# Designing a minibinder against a Truepera late embryogenesis abundant protein

The target is a late embryogenesis abundant protein from Truepera, or possibly one domain of it.

Target sequence: MANDYNRYNKDKDRNQKKEELKDAAKDTAQDLKNKANEVQQEVKERAEDVREKVAERTSEAREQVQARVDDAKREAGARAEQGFEQNKGQVVSQISSVAHAFRRAGEQLREENQGELAGYAERIADQVERVSSYIEGKGLRGIASDLESLARQRPGLFVGGALVVGLVTARFLRSSSSSRS

The starting design is a 92-residue minibinder with three helices: SREERIRRRLDRQMDELGEMGFELAELLFEGDTEGIKETAKEIIEKAVEIFATVAEIPEDEPPPEDPPIVLYAALMLIAAINLVKQVEAEDD

Here is the predicted structure of the unmutated complex.
Amino acid sequence: MANDYNRYNKDKDRNQKKEELKDAAKDTAQDLKNKANEVQQEVKERAEDVREKVAERTSEAREQVQARVDDAKREAGARAEQGFEQNKGQVVSQISSVAHAFRRAGEQLREENQGELAGYAERIADQVERVSSYIEGKGLRGIASDLESLARQRPGLFVGGALVVGLVTARFLRSSSSSRS
Amino acid sequence: SREERIRRRLDRQMDELGEMGFELAELLFEGDTEGIKETAKEIIEKAVEIFATVAEIPEDEPPPEDPPIVLYAALMLIAAINLVKQVEAEDD
């Protein structure tokens, strides 16, 4: 009798807690949706400030760029997270190729008795190679934090870079589907 | 100071690179192939100027802000190079 009564109440309490957890999860999901909309609105406001800096271009291009900026930011962020860990070696390789190009230019300049310019090219190569080590020594989260610190002083820099990366990616996909007229 | 002048030049170069990014985005939207190639080449040149400016700072250890600056410029350089290749391949 007492054990059955206690088990019955325990089962009801567990079912109540499961339902409360489901309701809390739904409320949390709705809150996240509402917060995502708030962030999206803040991004729109910042993009409008940047649009004013480009206002002398064209009003039609400005409006369509704004809409594509919002979409490109979402897609670039998601793709950057997925692609970074899968393509880290390829990114490092591309950066290393740039450094090698400067180092080869330095070797050529030194052979042509251009020692001062050769030294300059070699120092540039060193700076670019430090980026490869920096990437290998940090994960995406650390790199994003460092770039966020840079962008806090220069919001246009962050938005401009994200636009270029997103639009180049989108153009590559459109080019594959023969969108050229 | 000399370092302050170099830092101010780097700041201007980074601002200019950001503006070139917006300009390139507009040209990509318009599909202006020649403008795309020309602006992408300007981005490549500006990125190289930024590398050179950072290289002028005579320090045994670079400040912690320099690697993110060089990373941003390198990524813009790579994007611009790939874009020029992509556009030139489409023309042929």

All structures and binding effects described here come from computer prediction, with no laboratory test behind them.

The binder lies against a largely helical, hydrophobic part of the target. Its first helix follows the target from L157 to L167, while its D11 and D15 form salt bridges with the target's R154. The second helix meets the target's F102 and the stretch from Y120 to V128. The third touches the target's V98, V131, Y134 and L150, among others, and ends with a salt bridge from binder E90 to target R171.

Each step applies a set of swaps to the working design, the best one so far, and is compared with it. Because the swaps come in groups, an outcome belongs to the whole group.

Step 1 is P62V/L71A. The binder's P62, in a loop, only grazes the target's R130, while L71 in the third helix nestles among the target's V131, Y134, I135 and L147. The predicted change in binding is a decrease, and the starting design stays. The variant cannot be placed reliably, so its contacts are unknown. Alanine probably leaves a gap where leucine filled a hydrophobic hollow, though the loop swap may also contribute.

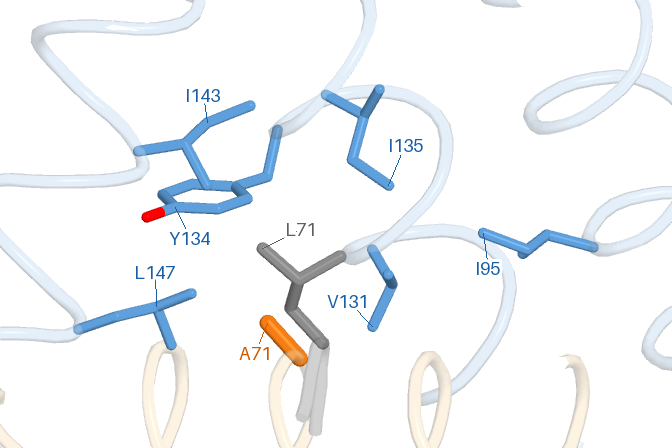
L71A beside the target's V131, Y134, I135 and L147, with the old side chain in gray, the new one in orange and target residues in blue. Each close-up shows one of several predicted models, with close polar atoms joined by dashes; the text follows the consensus of the predictions, so the two can differ.

Step 2 is V48A/V54L/I69W/L83F. In the second helix, V48 touches the target's F102 and V54 its Q127; in the third, I69 touches the target's L150 and L83 its V168. Were the binder to take on these swaps, the expected result would be a loss of binding, so they are dropped. Again no dependable pose emerges. One side chain shrinks and the others grow, which may spoil the fit even though all remain hydrophobic.

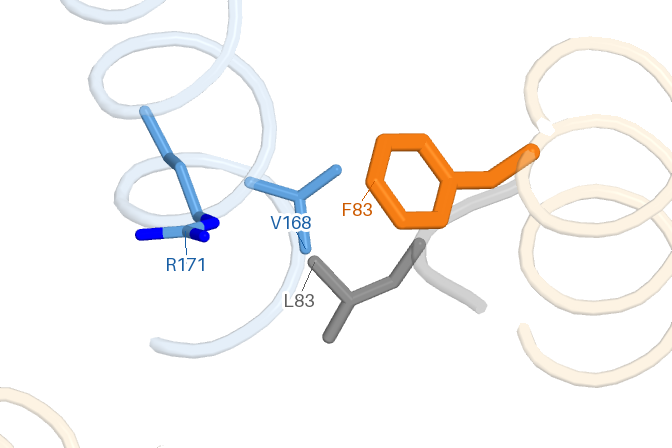
L83F near the target's V168 and R171, with the variant laid onto the earlier pose.

Step 3 is E30K/E56M. The binder's E30 has no lasting contact with the target, while E56 lies against the target's Y120 and hydrogen-bonds to it. The pair is predicted to enhance affinity and enters the working design. K30 still makes no lasting contact, and M56 only brushes Y120. The pose shifts: the backbone of binder A55 gains a hydrogen bond to target R123 and binder M76 reaches target G160, while binder L24, L28 and A52 each lose a contact. The benefit may come from this resettling, since the swapped residues' own contacts do not explain it.

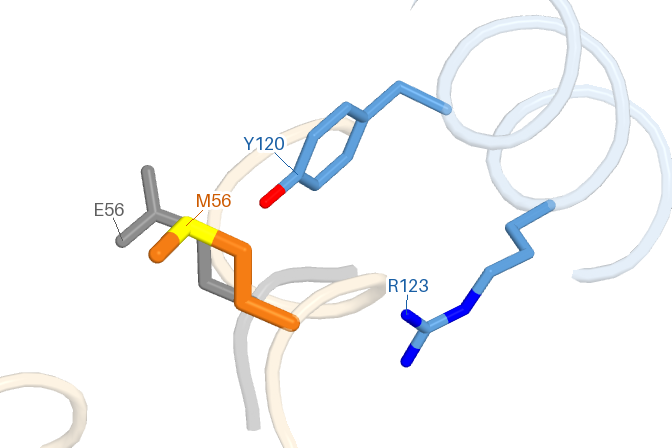
E56M with the target's Y120 and R123.

Step 4 is D11S/T33D. D11, in the first helix, forms a salt bridge with the target's R154, and T33, in the second, has no regular partner on the target. Computed binding drops sharply, and the swaps are discarded. The model finds no trustworthy placement. Serine cannot supply the negative charge that paired with the arginine, a plausible cause, although an effect of the new charge at binder position 33 cannot be excluded.

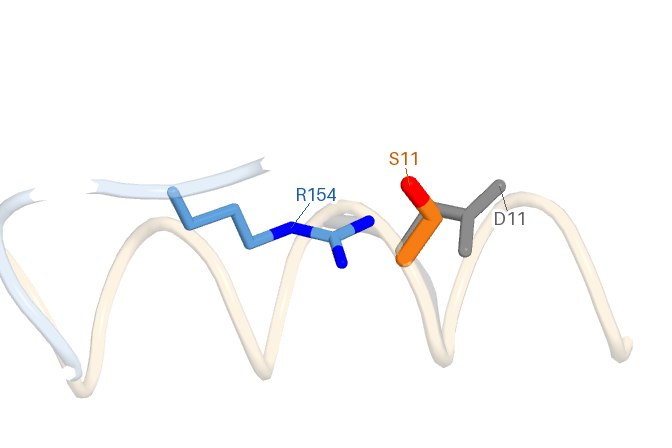
D11S and the target's R154, with the variant superimposed on the earlier pose.

Step 5 is L24M/P68R/I69V/L71F. In the current pose, binder L24 rests on the target's L163. In the third helix, P68 touches the target's Y134 and D146, I69 its L150, and L71 its V131, Y134 and I135. Adopting this set would bring a large predicted loss of binding, so the working design stands. The variant's position is too uncertain to read contacts from. Reshaping neighboring side chains together, and adding a charge among them, may disturb this mostly nonpolar patch.

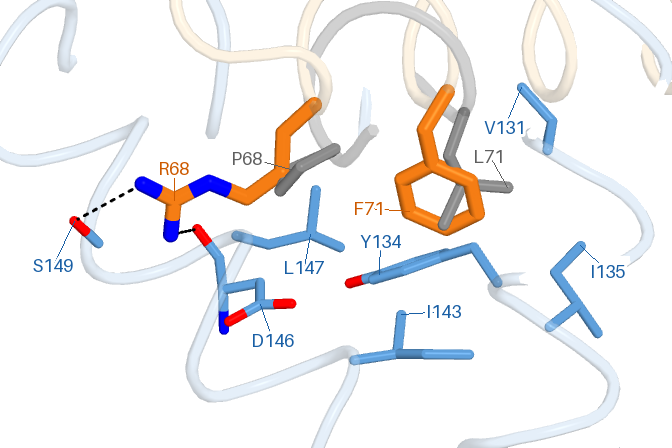
L71F and P68R near the target's V131, Y134, I135 and D146.

Step 6 is P67L/V70P. Both sit early in the third helix, with P67 against the target's Y134 and V70 against its V128 and V131. The prediction marks the pair as affinity-reducing, and it is set aside. L67 keeps the Y134 contact, but P70 loses V128 and only skims V131. Elsewhere, binder M14 and A52 gain contacts while L17, F22 and L28 lose some. Proline probably covers the target's valines less well, and it may also strain the binder's helix because it lacks a backbone NH.

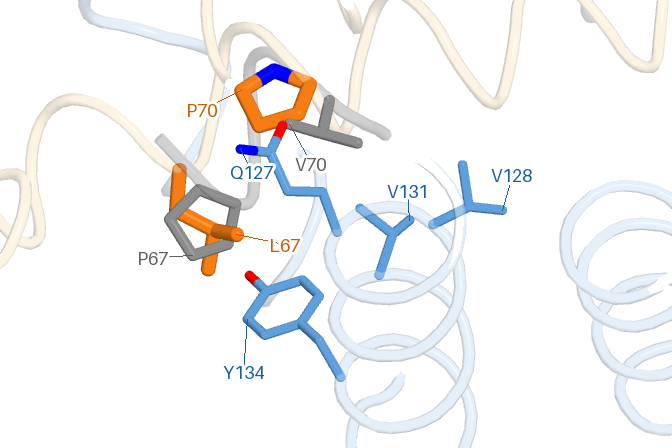
V70P and P67L with the target's V128, V131 and Y134.

Step 7 is D15N/A52N. D15, in the first helix, lies against the target's R154 and forms a salt bridge with it; A52, in the second, just reaches the target's I124. Predicted binding falls steeply, and neither swap is kept. No convincing pose is found. Asparagine removes the charge at one position and puts a polar amide beside a hydrophobic target residue at the other, and either could be costly.

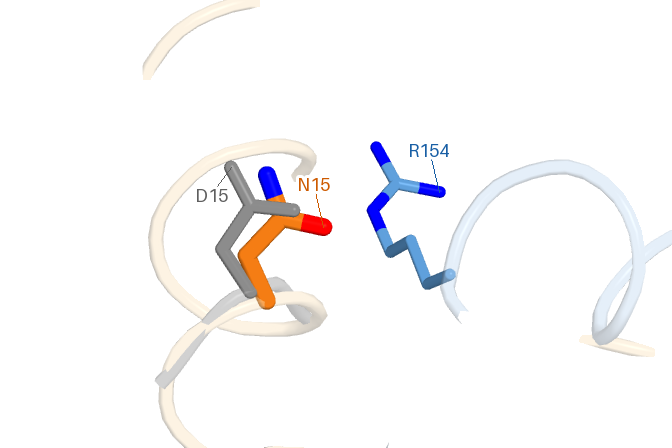
D15N and the target's R154, with the variant overlaid on the earlier pose.

Step 8 is I69K/V70L. The binder's I69 leans on the target's L150, and V70 on its V128 and V131. With these swaps the binder would be expected to bind less well, so they go no further. The pose moves, with contacts gained and lost along the first helix. K69 ends up near the target's R154, and L70 makes only glancing contact with the target's Q127 and V131. Repulsion between the positive charges and poorer hydrophobic contact are both likely contributors.

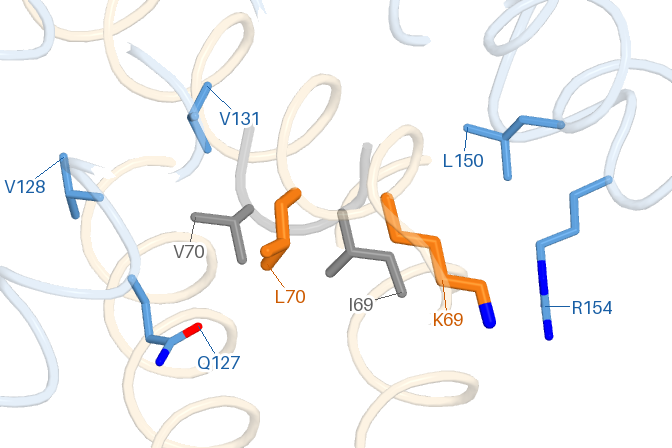
V70L and I69K with the target's V128, V131, L150 and R154.

Step 9 is L24V/L77K. L24, in the first helix, touches the target's L163, and L77, in the third, touches its V98. The model rates this pair as strongly affinity-reducing, and the working design is unchanged. The variant has no well-defined pose. Lysine brings a charge to a nonpolar contact, while valine is shorter than leucine and less suited to a helix, so both swaps are plausible culprits.

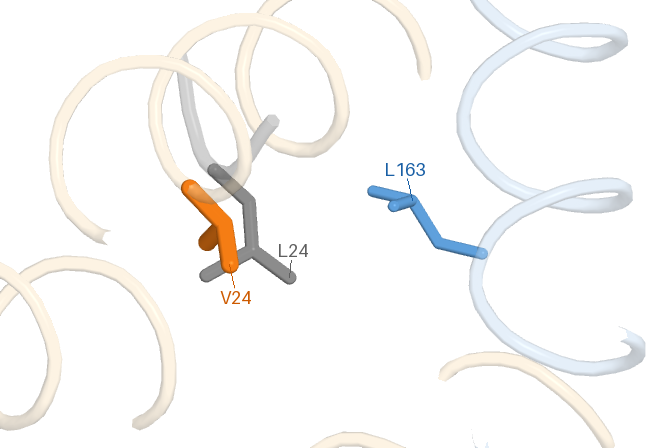
L24V and the target's L163, with the variant placed on the earlier pose.

Step 10 is P67F/P68F. These prolines lie at the start of the third helix, both touching the target's Y134, with P68 also meeting its D146. Computed binding increases, and both swaps are carried forward. F67 spreads across the target's R130, V131 and Y134, and F68 rests against D146. The pose shifts, bringing binder F22 onto target G160 and L163 and binder L24 onto target V164. The losses include the salt bridge from binder D15 to target R154, so that bridge appears dispensable in this pose. The aromatic rings probably help by covering more target surface than the prolines could.

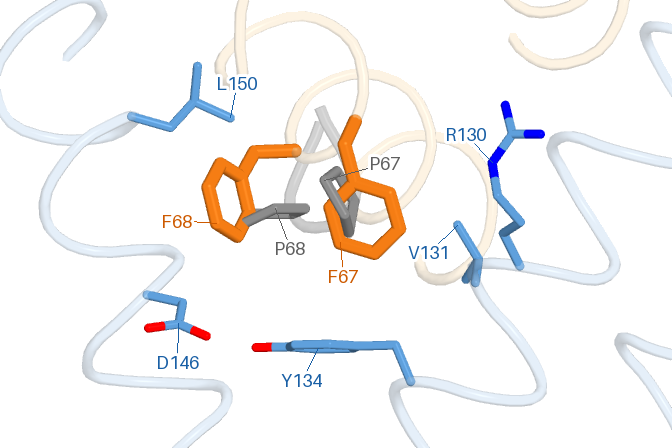
P68F and P67F with the target's R130, V131, Y134 and D146.

Step 11 is G21Q/A52L. G21, in the first helix, makes only faint contact with the target's G160 and V164, as A52 does with its I124. Taking on both would improve predicted binding, and they join the working design. Q21 lies along G160 and V164 and hydrogen-bonds to the backbone of the target's G161, while L52 settles against the target's Y120 and I124. Binder D15 regains its salt bridge, though M14 and Y72 each lose a contact. Both swaps seem to fill spare room. The target's glycines leave backbone accessible to an amide, and its Y120 and I124 plausibly suit leucine better than the asparagine of step 7.

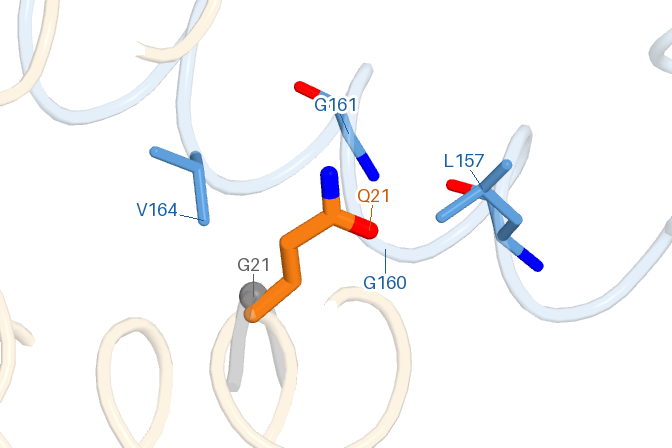
G21Q with the target's G160, G161 and V164, with the old binder laid onto the new pose.

Step 12 is E59R/L71F. The binder's loop residue E59 has no persistent target contact, and L71 sits among the target's V131, Y134, I135 and L147. In the computation this pair lowers affinity, and it is not retained. R59 finds no partner either. F71 keeps leucine's contacts and adds the target's I143, but neighboring binder V70 loses target V131. The ring may crowd its neighbor, or the charge reversal may be responsible. Together with steps 1 and 5, this suggests that leucine is about the size the hollow accepts.

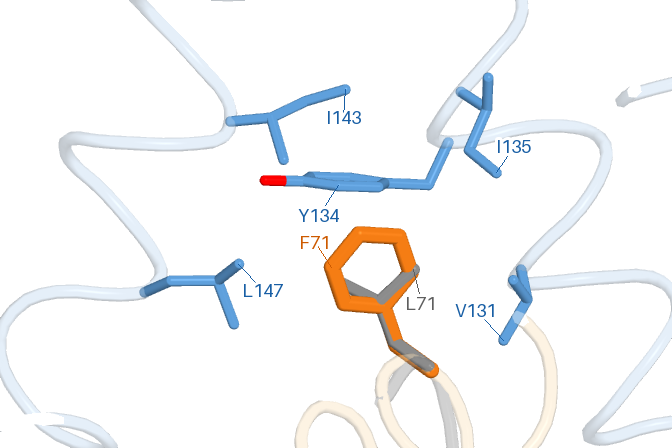
L71F among the target's V131, Y134, I135, I143 and L147, with the old binder superimposed on the new pose.

Step 13 is D11I/I57Y/E65I/Q86N. Binder D11 holds the target's R154 through a salt bridge and a backbone hydrogen bond. I57, in the loop, grazes the target's R123, and E65, opening the third helix, grazes its Q153. Farther along, Q86 lies against the target's R171 and hydrogen-bonds to its backbone. The modelled effect on binding is a large decrease, so the set is rejected. In a shifted pose, I11 hardly reaches R154 and Y57 has no stable contact, while I65 meets the target's L150 and N86 its F172. The new contacts apparently fail to make up for the lost polar links. As in step 4, removing D11's charge accompanies a large predicted loss.

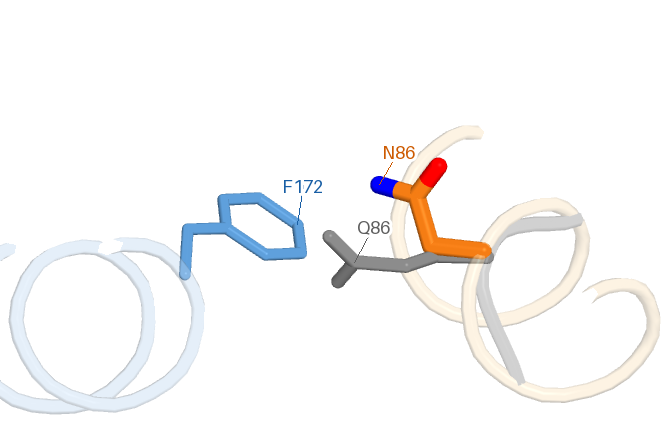
Q86N and the target's F172, with the old binder overlaid on the new pose.

Step 14 is M14L/G18A/P62Q/Y72V. In the first helix, M14 touches the target's R154 and G18 brushes its L157. P62, in the loop, now has no steady partner. Y72, in the third helix, contacts the target's L147, L150 and L157 and hydrogen-bonds to the L157 backbone. A binder with these swaps is predicted to bind better, and it becomes the working design. L14 stays on R154, A18 sits against L157, and Q62 hydrogen-bonds to the target's Q127, while V72 retains only L157. Binder E59 gains a salt bridge to target R130. Binder E65 reaches target L150 and pairs with R154, as D15 lets go of it. These gains seem to outweigh the tyrosine's lost contacts, and alanine may also steady the first helix.

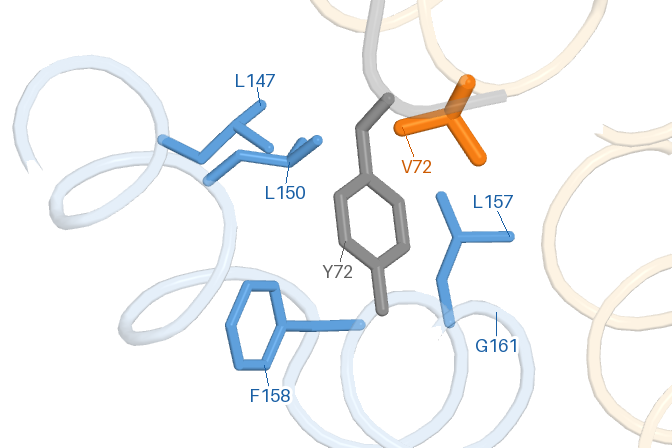
Y72V with the target's L147, L150 and L157.

Step 15 is L17V/L24F. Both are in the first helix, with L17 against the target's L157 and L24 against its V164. The pair is computed to be affinity-reducing and is left out. V17 and F24 keep the same partners, but binder F29 loses the target's L167, and binder M76 loses its G161 and V164. The changed side-chain shapes may keep nearby residues from lying flush against this target helix.

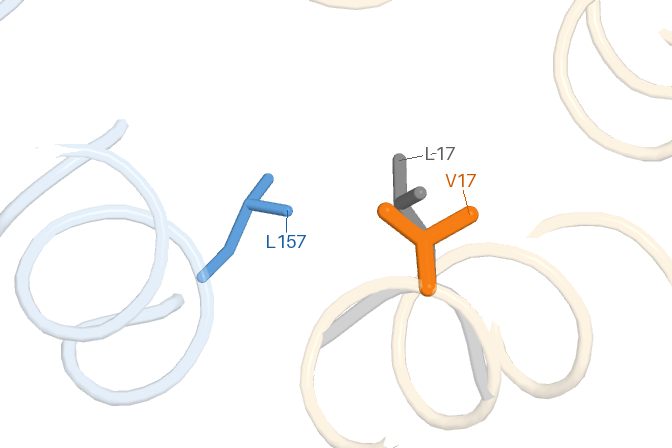
L17V beside the target's L157.

The best design overall comes from step 14 and carries M14L/G18A/G21Q/E30K/A52L/E56M/P62Q/P67F/P68F/Y72V. It is predicted to bind far better than the starting design, and its interface is modelled with confidence.

Final sequence: SREERIRRRLDRQLDELAEMQFELAELLFKGDTEGIKETAKEIIEKAVEIFLTVAMIPEDEQPPEDFFIVLVAALMLIAAINLVKQVEAEDD

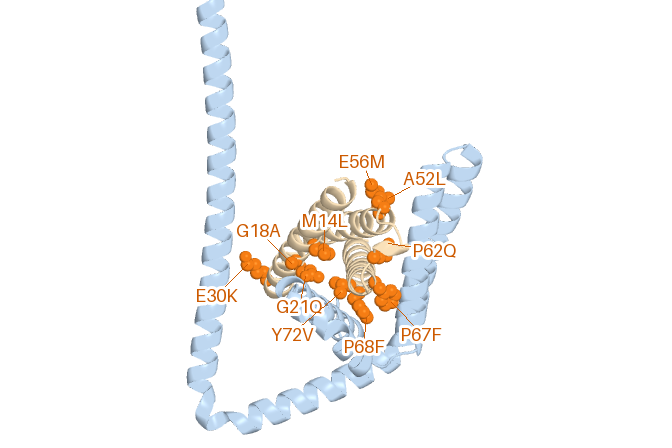
The whole final complex, with the target in pale blue, the binder in pale orange and side chains that differ from the start as orange spheres.

So what does this target want from a binder? The predictions favor broad, well-fitted hydrophobic contact, though no single swap was tested alone. Around the target's V131 and Y134, they favor phenylalanine at binder positions 67 and 68, valine at 70 and leucine at 71. The target's F102, Y120 and I124 suit the nonpolar side chains of binder V48, F51 and L52, and its V98 suits binder L77. Along the target helix from L157 to V168, the favored binder residues are L17, A18, F22, L24, M76 and L83, with Q21 reaching the backbone exposed by the target's glycines.

The predictions also favor polar partners for the target's arginines. Binder D11 and E65 pair with R154, E59 with R130, and Q86 and E90 with R171, while binder Q62 adds a hydrogen bond to the target's Q127. They argue against removing the charge at binder position 11, placing lysine near the target's R154 or V98, putting proline at binder position 70, and replacing the binder's leucines at 24 and 71. Extra bulk looks most useful where a small residue leaves room, as at binder positions 21 and 52, and risky where the fit is already close.